Biochemist: How does a nanobody grip a largely helical surface that mixes greasy side chains with charged and polar ones? The target is an ArsR family transcriptional regulator from the Rhizobium/Agrobacterium group.

Target: MKRASTLLTAMSNPRRLQVLSLIARQEIAVGVLAEQIGLSQSALSQHLAKLRRAGSVKTRRDSQHTYYSCRSAAVLTVLSALEAIAWTEQAAAPSRAKAKVAG

Starting nanobody: QVQLVETGGGLVQPGGSLRLSCTASGYTSDPSSSNWVRQAPGKGLEWLSGIFSYNDRIYYVDSVKGRFTISRDNAKNTLYLQMNSLQPDDTAVYFCARSGSYLLGGGKIYWGQGTQVTVSS

Predicted complex (target, then binder):
Amino acid sequence: MKRASTLLTAMSNPRRLQVLSLIARQEIAVGVLAEQIGLSQSALSQHLAKLRRAGSVKTRRDSQHTYYSCRSAAVLTVLSALEAIAWTEQAAAPSRAKAKVAG
Amino acid sequence: QVQLVETGGGLVQPGGSLRLSCTASGYTSDPSSSNWVRQAPGKGLEWLSGIFSYNDRIYYVDSVKGRFTISRDNAKNTLYLQMNSLQPDDTAVYFCARSGSYLLGGGKIYWGQGTQVTVSS
């Protein structure tokens, strides 16, 4: 119970969901990630710390950069479920292009 | 420019099977999701199933679980829907759809033109 609650708490922020979505697909250097999310590096660092404490991300350092990735099966499952939920909500909304083909 | 083309629809008796295909052309990057959606006569769109790029996780709406199977062949850029135990309620136009991530603010949804499936005796 505590591990699941810790994970969900770490993920329950729009910026952290965006971070996870990006780094779930490929390893990304912190500077590039900050640019893609639209955050200062200090603001991104605070979010990354919360994700690290929850065990949701991995880091790798070389001499110049720190990289983040996510290979957690639990995180990937939650992200996929959120995408699927969005699809059920999106499909339930009227399609503008298909509103005239009712028959 | 991404183009999606569905094939494999048709008329089938109750209890029958059909396999739908959706071939993508002009696509240069992997989508966040690849999906099947249907629209029954006089009704709105119903999402049926999707494959999501994070870990190729597959989801189904409950009404098709056990009867429909989504799969894909990346080498052929083709998404499939195997439909078994078809019933009249499955009569609809079936669309494939691809999109970017909802979590990253969405993205354009690319729709095929649809293929008709009719289940009647």
């Amino acid at each position: 119970m505590k591990r699941a609650s810790t994970l969900l708490t770490a993920m329950s922020n729009p910026r952290r969901l965006q971070v996870l979505s990006l780094i779930a697909r490929q390893e990304i250097a912190v500077g590039v990630l900050a640019e893609q999310i639209g955050l200062s590096q200090s603001a991104l660092s605070q979010h990354l710390a919360k994700l690290r404490r929850a065990g949701s991300v991995k880091t790798r350092r070389d001499s110049q950069h720190t990289y983040y990735s996510c290979r957690s099966a639990a995180v990937l499952t939650v992200l996929s479920a959120l995408e699927a939920i969005a699809w059920t909500e999106q499909a339930a909304a009227p399609s503008r292009a298909k509103a005239k083909v009712a028959g | 420019q991404v183009q999606l083309v569905e094939t494999g629809g048709g008329l089938v008796q109750p209890g029958g099977s059909l396999r739908l295909s959706c071939t993508a052309s002009g696509y240069t990057s992997d989508p966040s999701s690849s999906n099947w959606v249907r629209q029954a006569p006089g009704k709105g769109l119903e999402w049926l199933s999707g494959i999501f790029s994070y870990n190729d996780r597959i989801y189904y709406v409950d009404s098709v679980k056990g009867r429909f199977t989504i799969s894909r062949d990346n080498a052929k850029n083709t998404l499939y829907l195997q439909m078994n135990s078809l019933q009249p309620d499955d009569t609809a136009v079936y669309f494939c759809a691809r999109s970017g991530s909802y979590l990253l603010g969405g993205g354009k949804i690319y729709w095929g033109q649809g293929t008709q499936v009719t289940v009647s005796s």

Structural biologist: Every structure here, like every gain, loss or tie, is a computational estimate rather than a measurement. Numbering is sequential along each chain, without an antibody scheme. Initially, the binder's CDR2 loop lies along target Leu76 to Ala84, CDR3 reaches target Ser21 and Glu83, and loops and framework together surround target Trp87. Each step swaps binder residues in the parent, the best design so far.

Biochemist: What comes of p.Ala97Tyr and p.Tyr102Met, both in CDR3?

Structural biologist: The pair scores far below the parent. Ala97 sat against target Trp87, and Tyr102 against target Ala86. Tyrosine may crowd the indole, but no reliable pose emerges to show it.

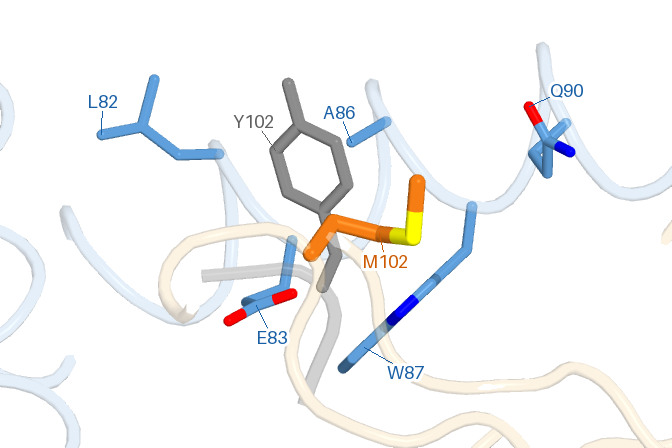
Swap p.Tyr102Met, old side chain gray and new orange, with target Glu83, Ala86 and Trp87 in blue. In every panel, a dashed line is a polar contact in that particular model; some don't hold up in repeat predictions, and the text doesn't count them.

Biochemist: And p.Ser32Ala, p.Tyr59Phe and p.Leu103Val, in CDR1, CDR2 and CDR3 respectively?

Structural biologist: They come out about level, so the parent stays. Removing two hydroxyls costs hydrogen bonds to target Arg25, Thr77 and Ala81, while valine reaches only target Leu17 and Ser21. A new bond from binder Asp30's backbone to Arg25 may compensate.

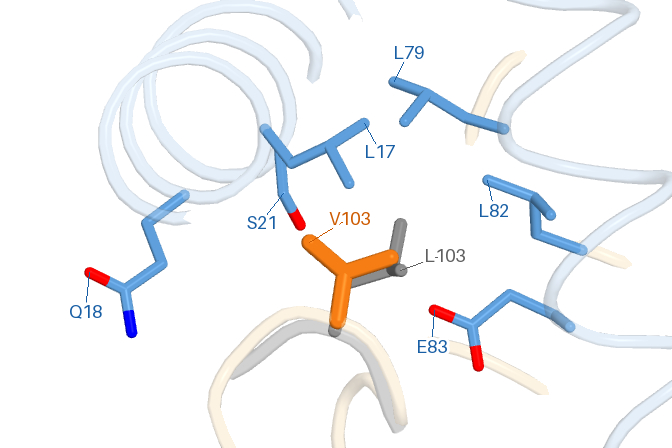
Swap p.Leu103Val with target Leu17, Ser21 and Leu79.

Biochemist: How about p.Asn35Lys in CDR1, with p.Leu103Thr and p.Ile109Met in CDR3?

Structural biologist: That design comes out behind, with an uncertain pose. Asn35 and Ile109 flanked target Trp87, and Leu103 met target Leu79 and Leu82. Added charge or polarity may suit these hydrophobic surfaces poorly.

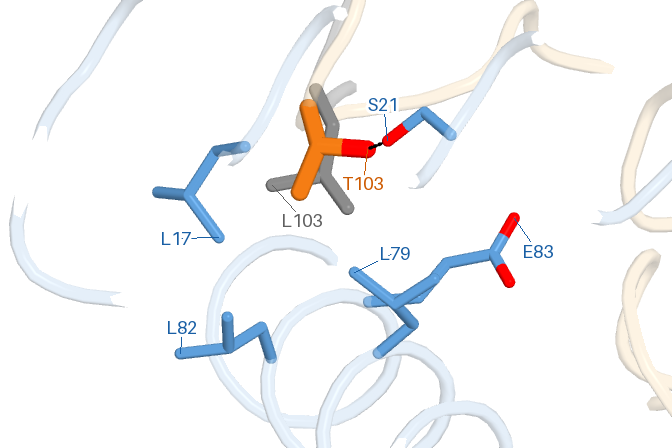
Swap p.Leu103Thr with target Leu79 and Leu82.

Biochemist: What of p.Ser99Ala and p.Leu103Ile in CDR3?

Structural biologist: They roughly tie with the parent and are not kept. Ala99 settles against target Trp87 as binder Ala97 loses that contact. Isoleucine retains leucine's neighbours, adding target Leu17 and a backbone hydrogen bond to target Glu83, without net benefit.

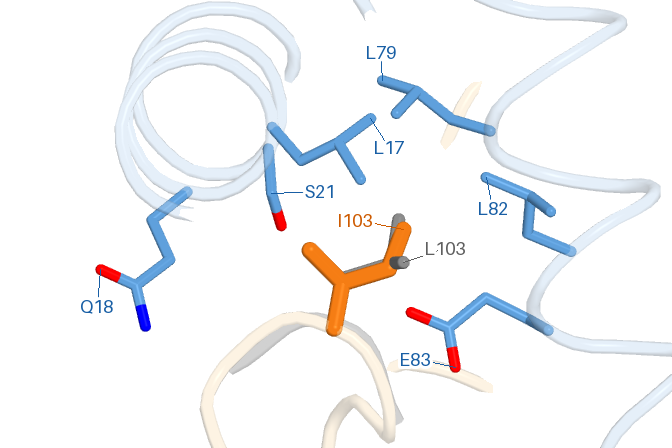
Swap p.Leu103Ile with target Leu17, Leu82 and Glu83.

Biochemist: Suppose p.Tyr59Phe accompanies p.Ala97Leu?

Structural biologist: The prediction puts it behind, without a dependable pose. Phenylalanine lacks the hydroxyl that bonded to the target backbone, but it appeared in an earlier tie, so suspicion falls more on leucine's bulk beside target Trp87.

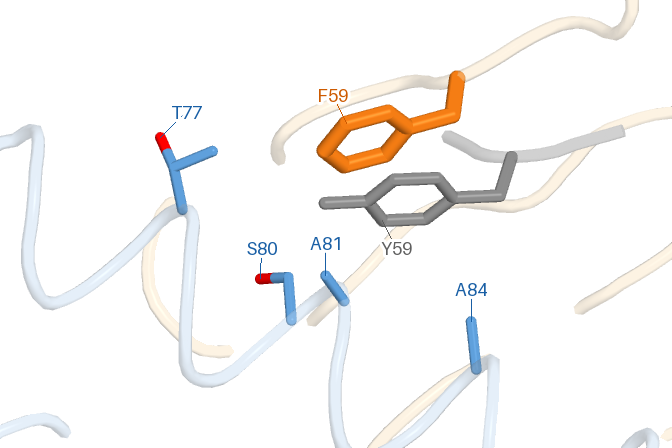
Swap p.Tyr59Phe with target Thr77, Ser80 and Ala81.

Biochemist: What about p.Tyr102Phe and p.Leu104Phe in CDR3?

Structural biologist: This scores far above the parent and replaces it. Phe102 keeps the backbone hydrogen bond to target Glu83 and spreads from target Ala86 onto Trp87 and Gln90. Phe104 retains target Gln18 and Leu22, trading Ser21 for Gln36 and Ile37. Broader packing plausibly outweighs hydrogen bonds lost to target Ser21 and Arg25, though neither swap can claim the gain alone.

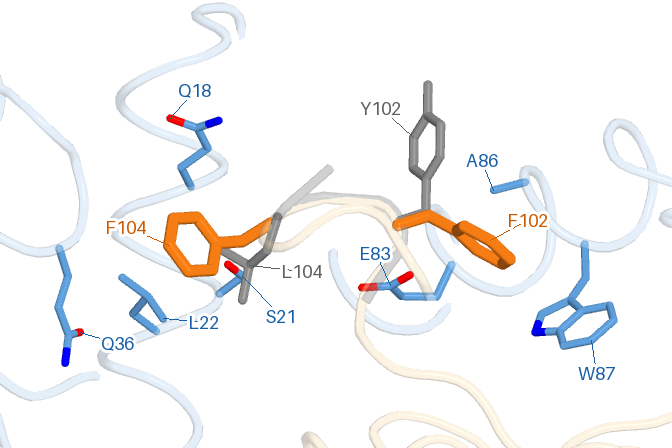
Swaps p.Leu104Phe and p.Tyr102Phe with target Leu22, Gln36, Ala86 and Trp87.

Biochemist: How do p.Asn35Gly and p.Ala97Gly fare?

Structural biologist: They score below the new parent. Both positions largely let go of target Trp87, and the pose moves. Without side chains, they probably leave the indole less well supported.

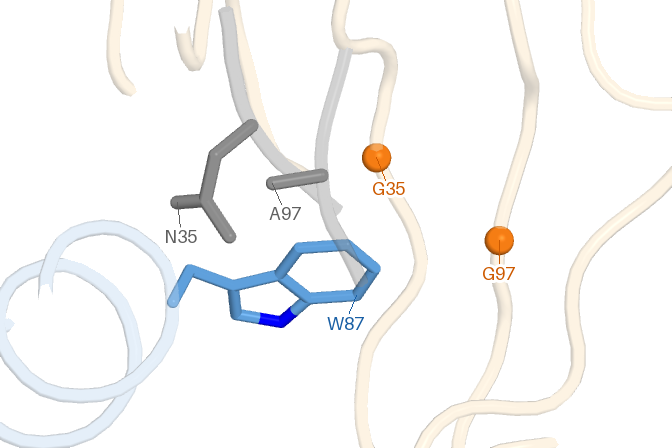
Swaps p.Asn35Gly and p.Ala97Gly with target Trp87.

Biochemist: And p.Ser33Phe in CDR1 with p.Asn55Leu in CDR2?

Structural biologist: That step comes out far behind, and its placement is unreliable. Ser33 hydrogen-bonded to target Trp87, and Asn55 to target Ser80. Neither hydrophobic replacement can offer those side-chain bonds, which may explain the drop.

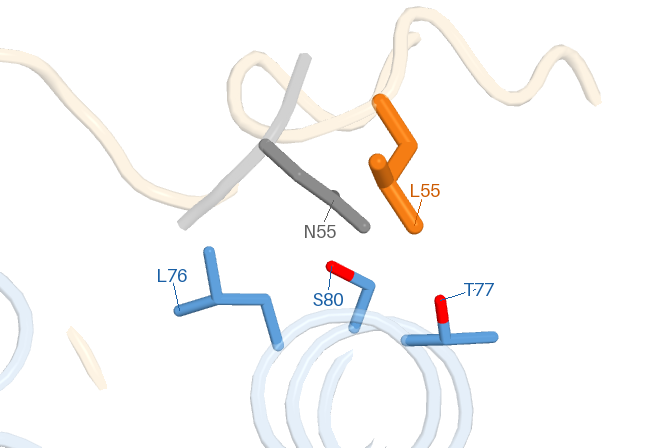
Swap p.Asn55Leu with target Leu76, Thr77 and Ser80.

Biochemist: What follows from p.Pro31Leu in CDR1 and p.Leu103Arg?

Structural biologist: The result scores far below the parent. Pro31 only grazed target Arg25, and leucine finds no lasting partner. In a shifted pose, Arg103 abandons target Ser21, Leu79, Leu82 and Glu83 for Trp87, suggesting that a long, charged side chain fits that partly greasy patch badly.

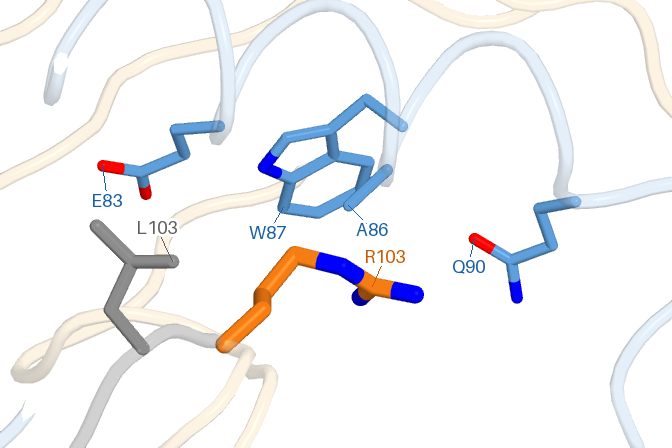
Swap p.Leu103Arg, old binder overlaid on the new pose, with target Glu83 and Trp87.

Biochemist: How about p.Ser32Leu, plus p.Ser53Asp in CDR2?

Structural biologist: They come out behind. Leu32 rests more fully against target Arg25 and Glu83, but Asp53 loses serine's hydrogen bond to Arg25. Opposite charges need suitable geometry to pair, and here they scarcely meet.

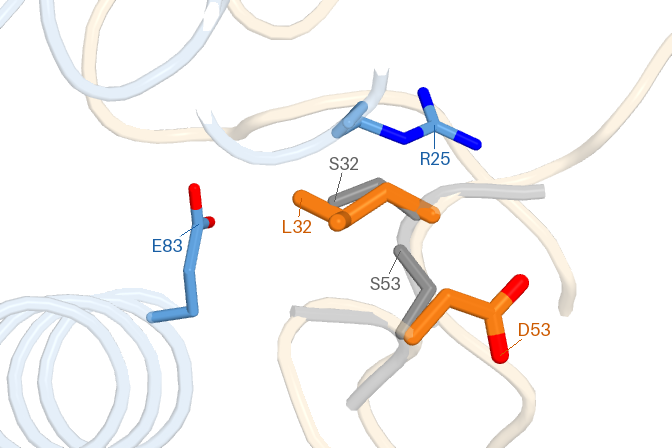
Swaps p.Ser32Leu and p.Ser53Asp with target Arg25 and Glu83.

Biochemist: Where do p.Ala97Gln and p.Phe102Lys land?

Structural biologist: Far behind in the prediction, with no trustworthy pose. Both original residues leaned on target Trp87. Glutamine may be too large for alanine's space, and lysine replaces an aromatic face with a flexible, charged chain.

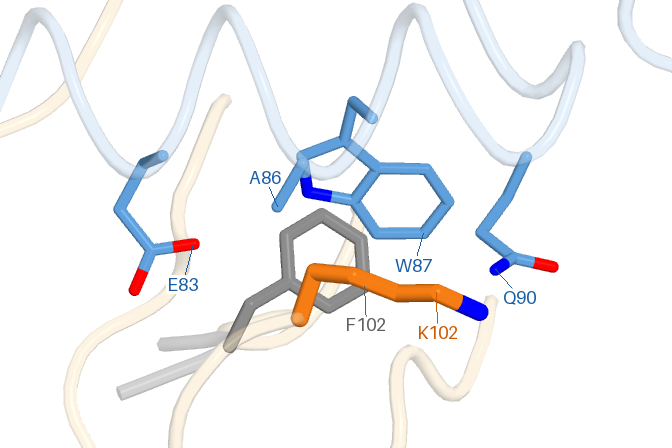
Swap p.Phe102Lys with target Ala86, Trp87 and Gln90.

Biochemist: And p.Tyr54Trp with p.Tyr59Trp in CDR2?

Structural biologist: Together they score far below the parent. Trp54 loses target Ser21, Ala24 and Leu76, plus the hydrogen bond to Glu83. Trp59 bonds to target Ser80 instead of the Ala81 backbone. The larger rings seem to fit less well together.

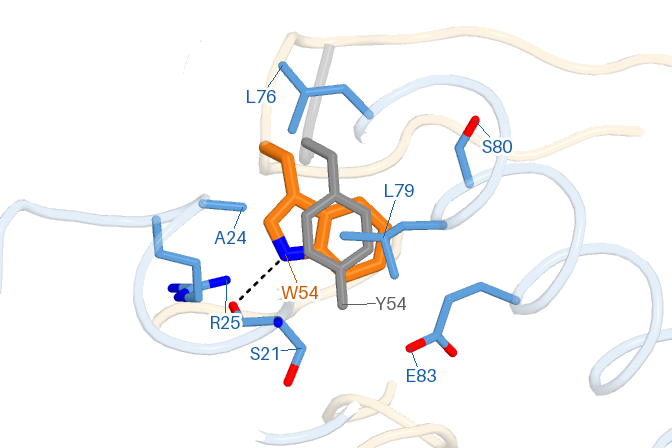
Swap p.Tyr54Trp with target Arg25, Leu79 and Glu83.

Biochemist: What happens with p.Phe52Met in CDR2 and p.Ser99Ala?

Structural biologist: This pair comes out ahead and becomes the parent. Met52 keeps target Ser80, Glu83 and Ala84 but releases Trp87, which Ala99 touches without serine's hydrogen bond. The pose adjusts: Glu83 bonds to binder Ser32 and Ser33 instead of Tyr54, and binder Phe104 now lies on target Leu82, Ile85, Ala86 and Glu89. Methionine's flexibility may permit this, but its effect is not isolated.

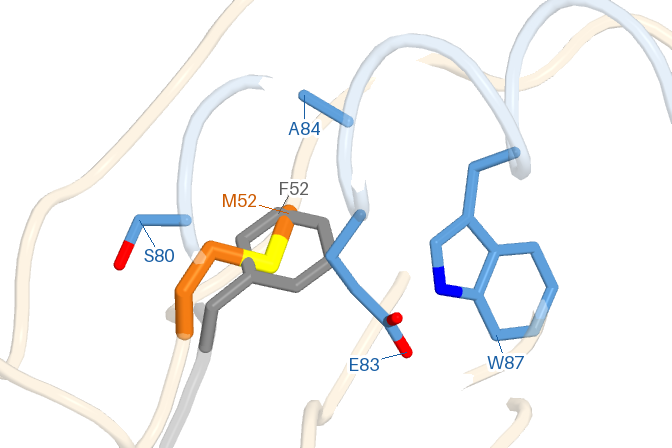
Swap p.Phe52Met with target Ser80, Glu83, Ala84 and Trp87.

Biochemist: What of p.Ser33Gly, p.Tyr54Lys and p.Phe104Leu?

Structural biologist: They fall far behind, leaving the pose unresolved. Glycine removes the hydroxyl serving target Glu83 and Trp87, lysine removes the ring against target Leu76 and Leu79, and leucine offers less surface. Any of these could contribute.

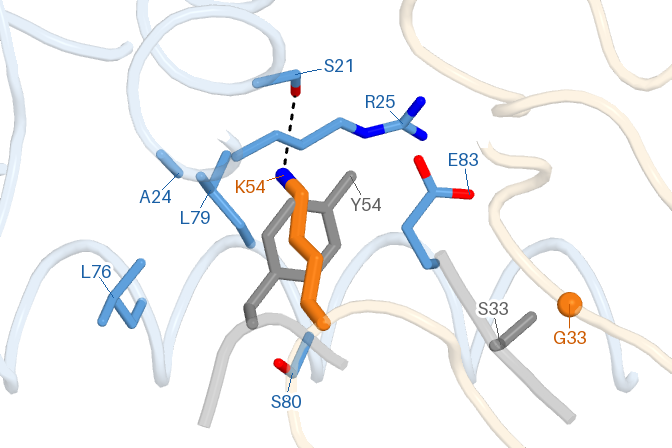
Swaps p.Tyr54Lys and p.Ser33Gly with target Leu76, Leu79 and Glu83.

Biochemist: And p.Ser33Asn and p.Asn55Ala, with p.Ser101Gln in CDR3?

Structural biologist: That combination scores far below the parent. In an altered pose, Asn33 still bonds to target Trp87 but no longer to Glu83, and Ala55 loses the bond to target Ser80. Gln101, like the serine before it, hardly engages, so it probably offers little in return.

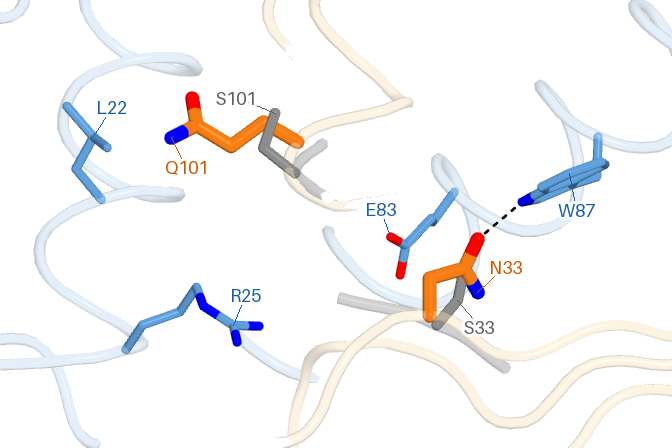
Swaps p.Ser33Asn and p.Ser101Gln with target Leu22, Glu83 and Trp87.

Biochemist: How does p.Ser32Pro do alongside p.Phe104Leu?

Structural biologist: The design comes out far behind. Proline gives up target Arg25 and Glu83, and binder Ser33 also loses Glu83. Leu104 moves over to target Gln18, Ser21 and Leu22. Disrupted CDR1 bonding is one plausible cause.

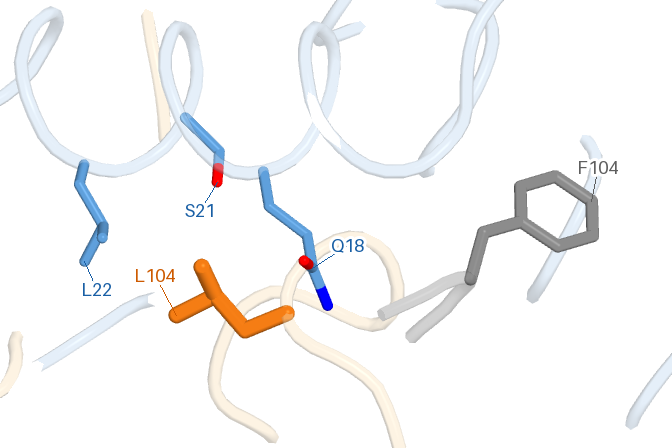
Swap p.Phe104Leu, old binder overlaid on the new pose, with target Gln18, Ser21 and Leu22.

Biochemist: What about p.Asp30Ser in CDR1, p.Tyr54Trp and p.Phe104Ile?

Structural biologist: They score below the parent. Ser30 preserves the backbone bond to target Arg25, and Ile104 relocates to target Ser21 and Leu22. Trp54 gains a hydrogen bond to target Glu83 while binder Ser32 and Ser33 lose theirs, possibly a poor exchange.

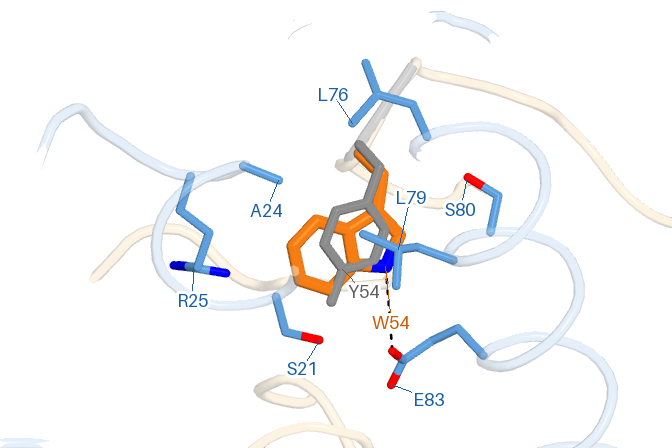
Swap p.Tyr54Trp with target Ser21, Ser80 and Glu83.

Biochemist: And p.Asp56Gly in CDR2 with p.Gly107Pro in CDR3?

Structural biologist: The prediction places them far behind. Neither position holds the target before or after, so direct contacts do not explain it. Binder Ser32 and Ser33 lose their bonds to target Glu83, perhaps through altered loop shape.

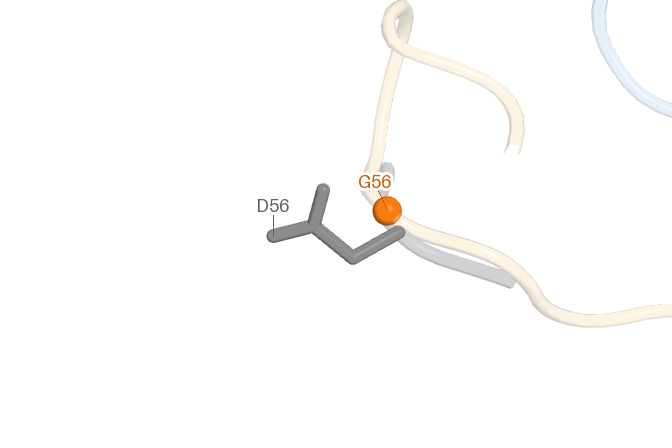
Swap p.Asp56Gly, with no target residue near enough to draw.

Biochemist: What about p.Arg57Gln in CDR2, with p.Gly106Gln and p.Gly107Pro in CDR3?

Structural biologist: These score above the parent and are kept. None of the old residues had a stable partner. Now Gln106 hydrogen-bonds to target Gln90, Gln57 brushes target Ser80, and Pro107, still free of the target, may stiffen the loop. As the pose shifts, binder Ser32 and Ser33 again release target Glu83, so those bonds appear dispensable. Credit belongs to the trio jointly.

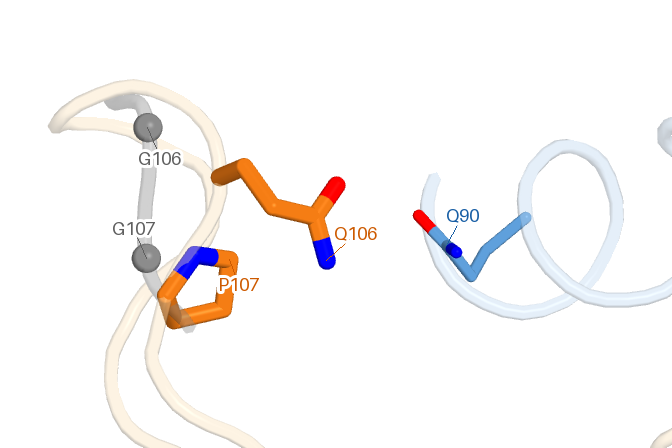
Swaps p.Gly106Gln and p.Gly107Pro with target Gln90.

Biochemist: Which design leads overall?

Structural biologist: That one, which scores far above the start and has a confidently predicted interface. It carries p.Phe52Met, p.Arg57Gln, p.Ser99Ala, p.Tyr102Phe, p.Leu104Phe, p.Gly106Gln and p.Gly107Pro.

Its sequence: QVQLVETGGGLVQPGGSLRLSCTASGYTSDPSSSNWVRQAPGKGLEWLSGIMSYNDQIYYVDSVKGRFTISRDNAKNTLYLQMNSLQPDDTAVYFCARAGSFLFGQPKIYWGQGTQVTVSS

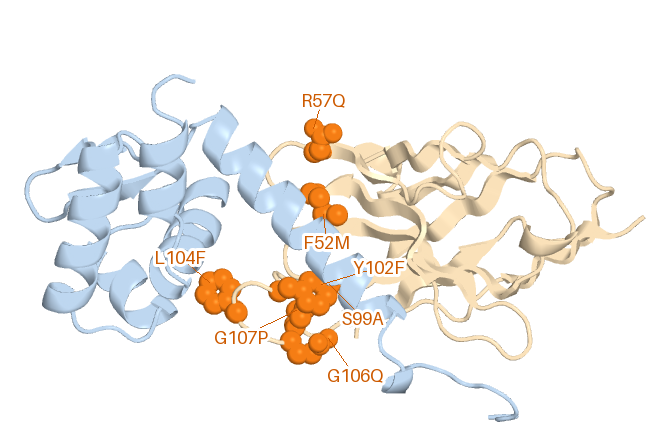
The final complex, target pale blue and binder pale orange, with side chains that differ from the start as orange spheres.

Biochemist: So what does this target want from a binder?

Structural biologist: The predictions favor a snug enclosure for target Trp87, built from binder Ala97 and Ala99, polar Ser33 and Asn35, and hydrophobic Trp47, Phe102 and Ile109. Along target Leu76 to Ala84, they favor flexible Met52 and hydrogen-bonding Tyr54, Asn55 and Tyr59. Target Glu83 takes bonds from binder Tyr54, Ser101 and the Phe102 backbone, while CDR1 holds target Arg25. CDR3 does best with an aliphatic residue at 103, phenylalanine at 104 and, tentatively, glutamine at 106.

Since every swap comes with others, the cautions are inferences: avoid enlarging or removing the side chain at binder position 97, putting charge at 102 or 103, replacing Tyr54, or stripping the polar groups from 33 and 55.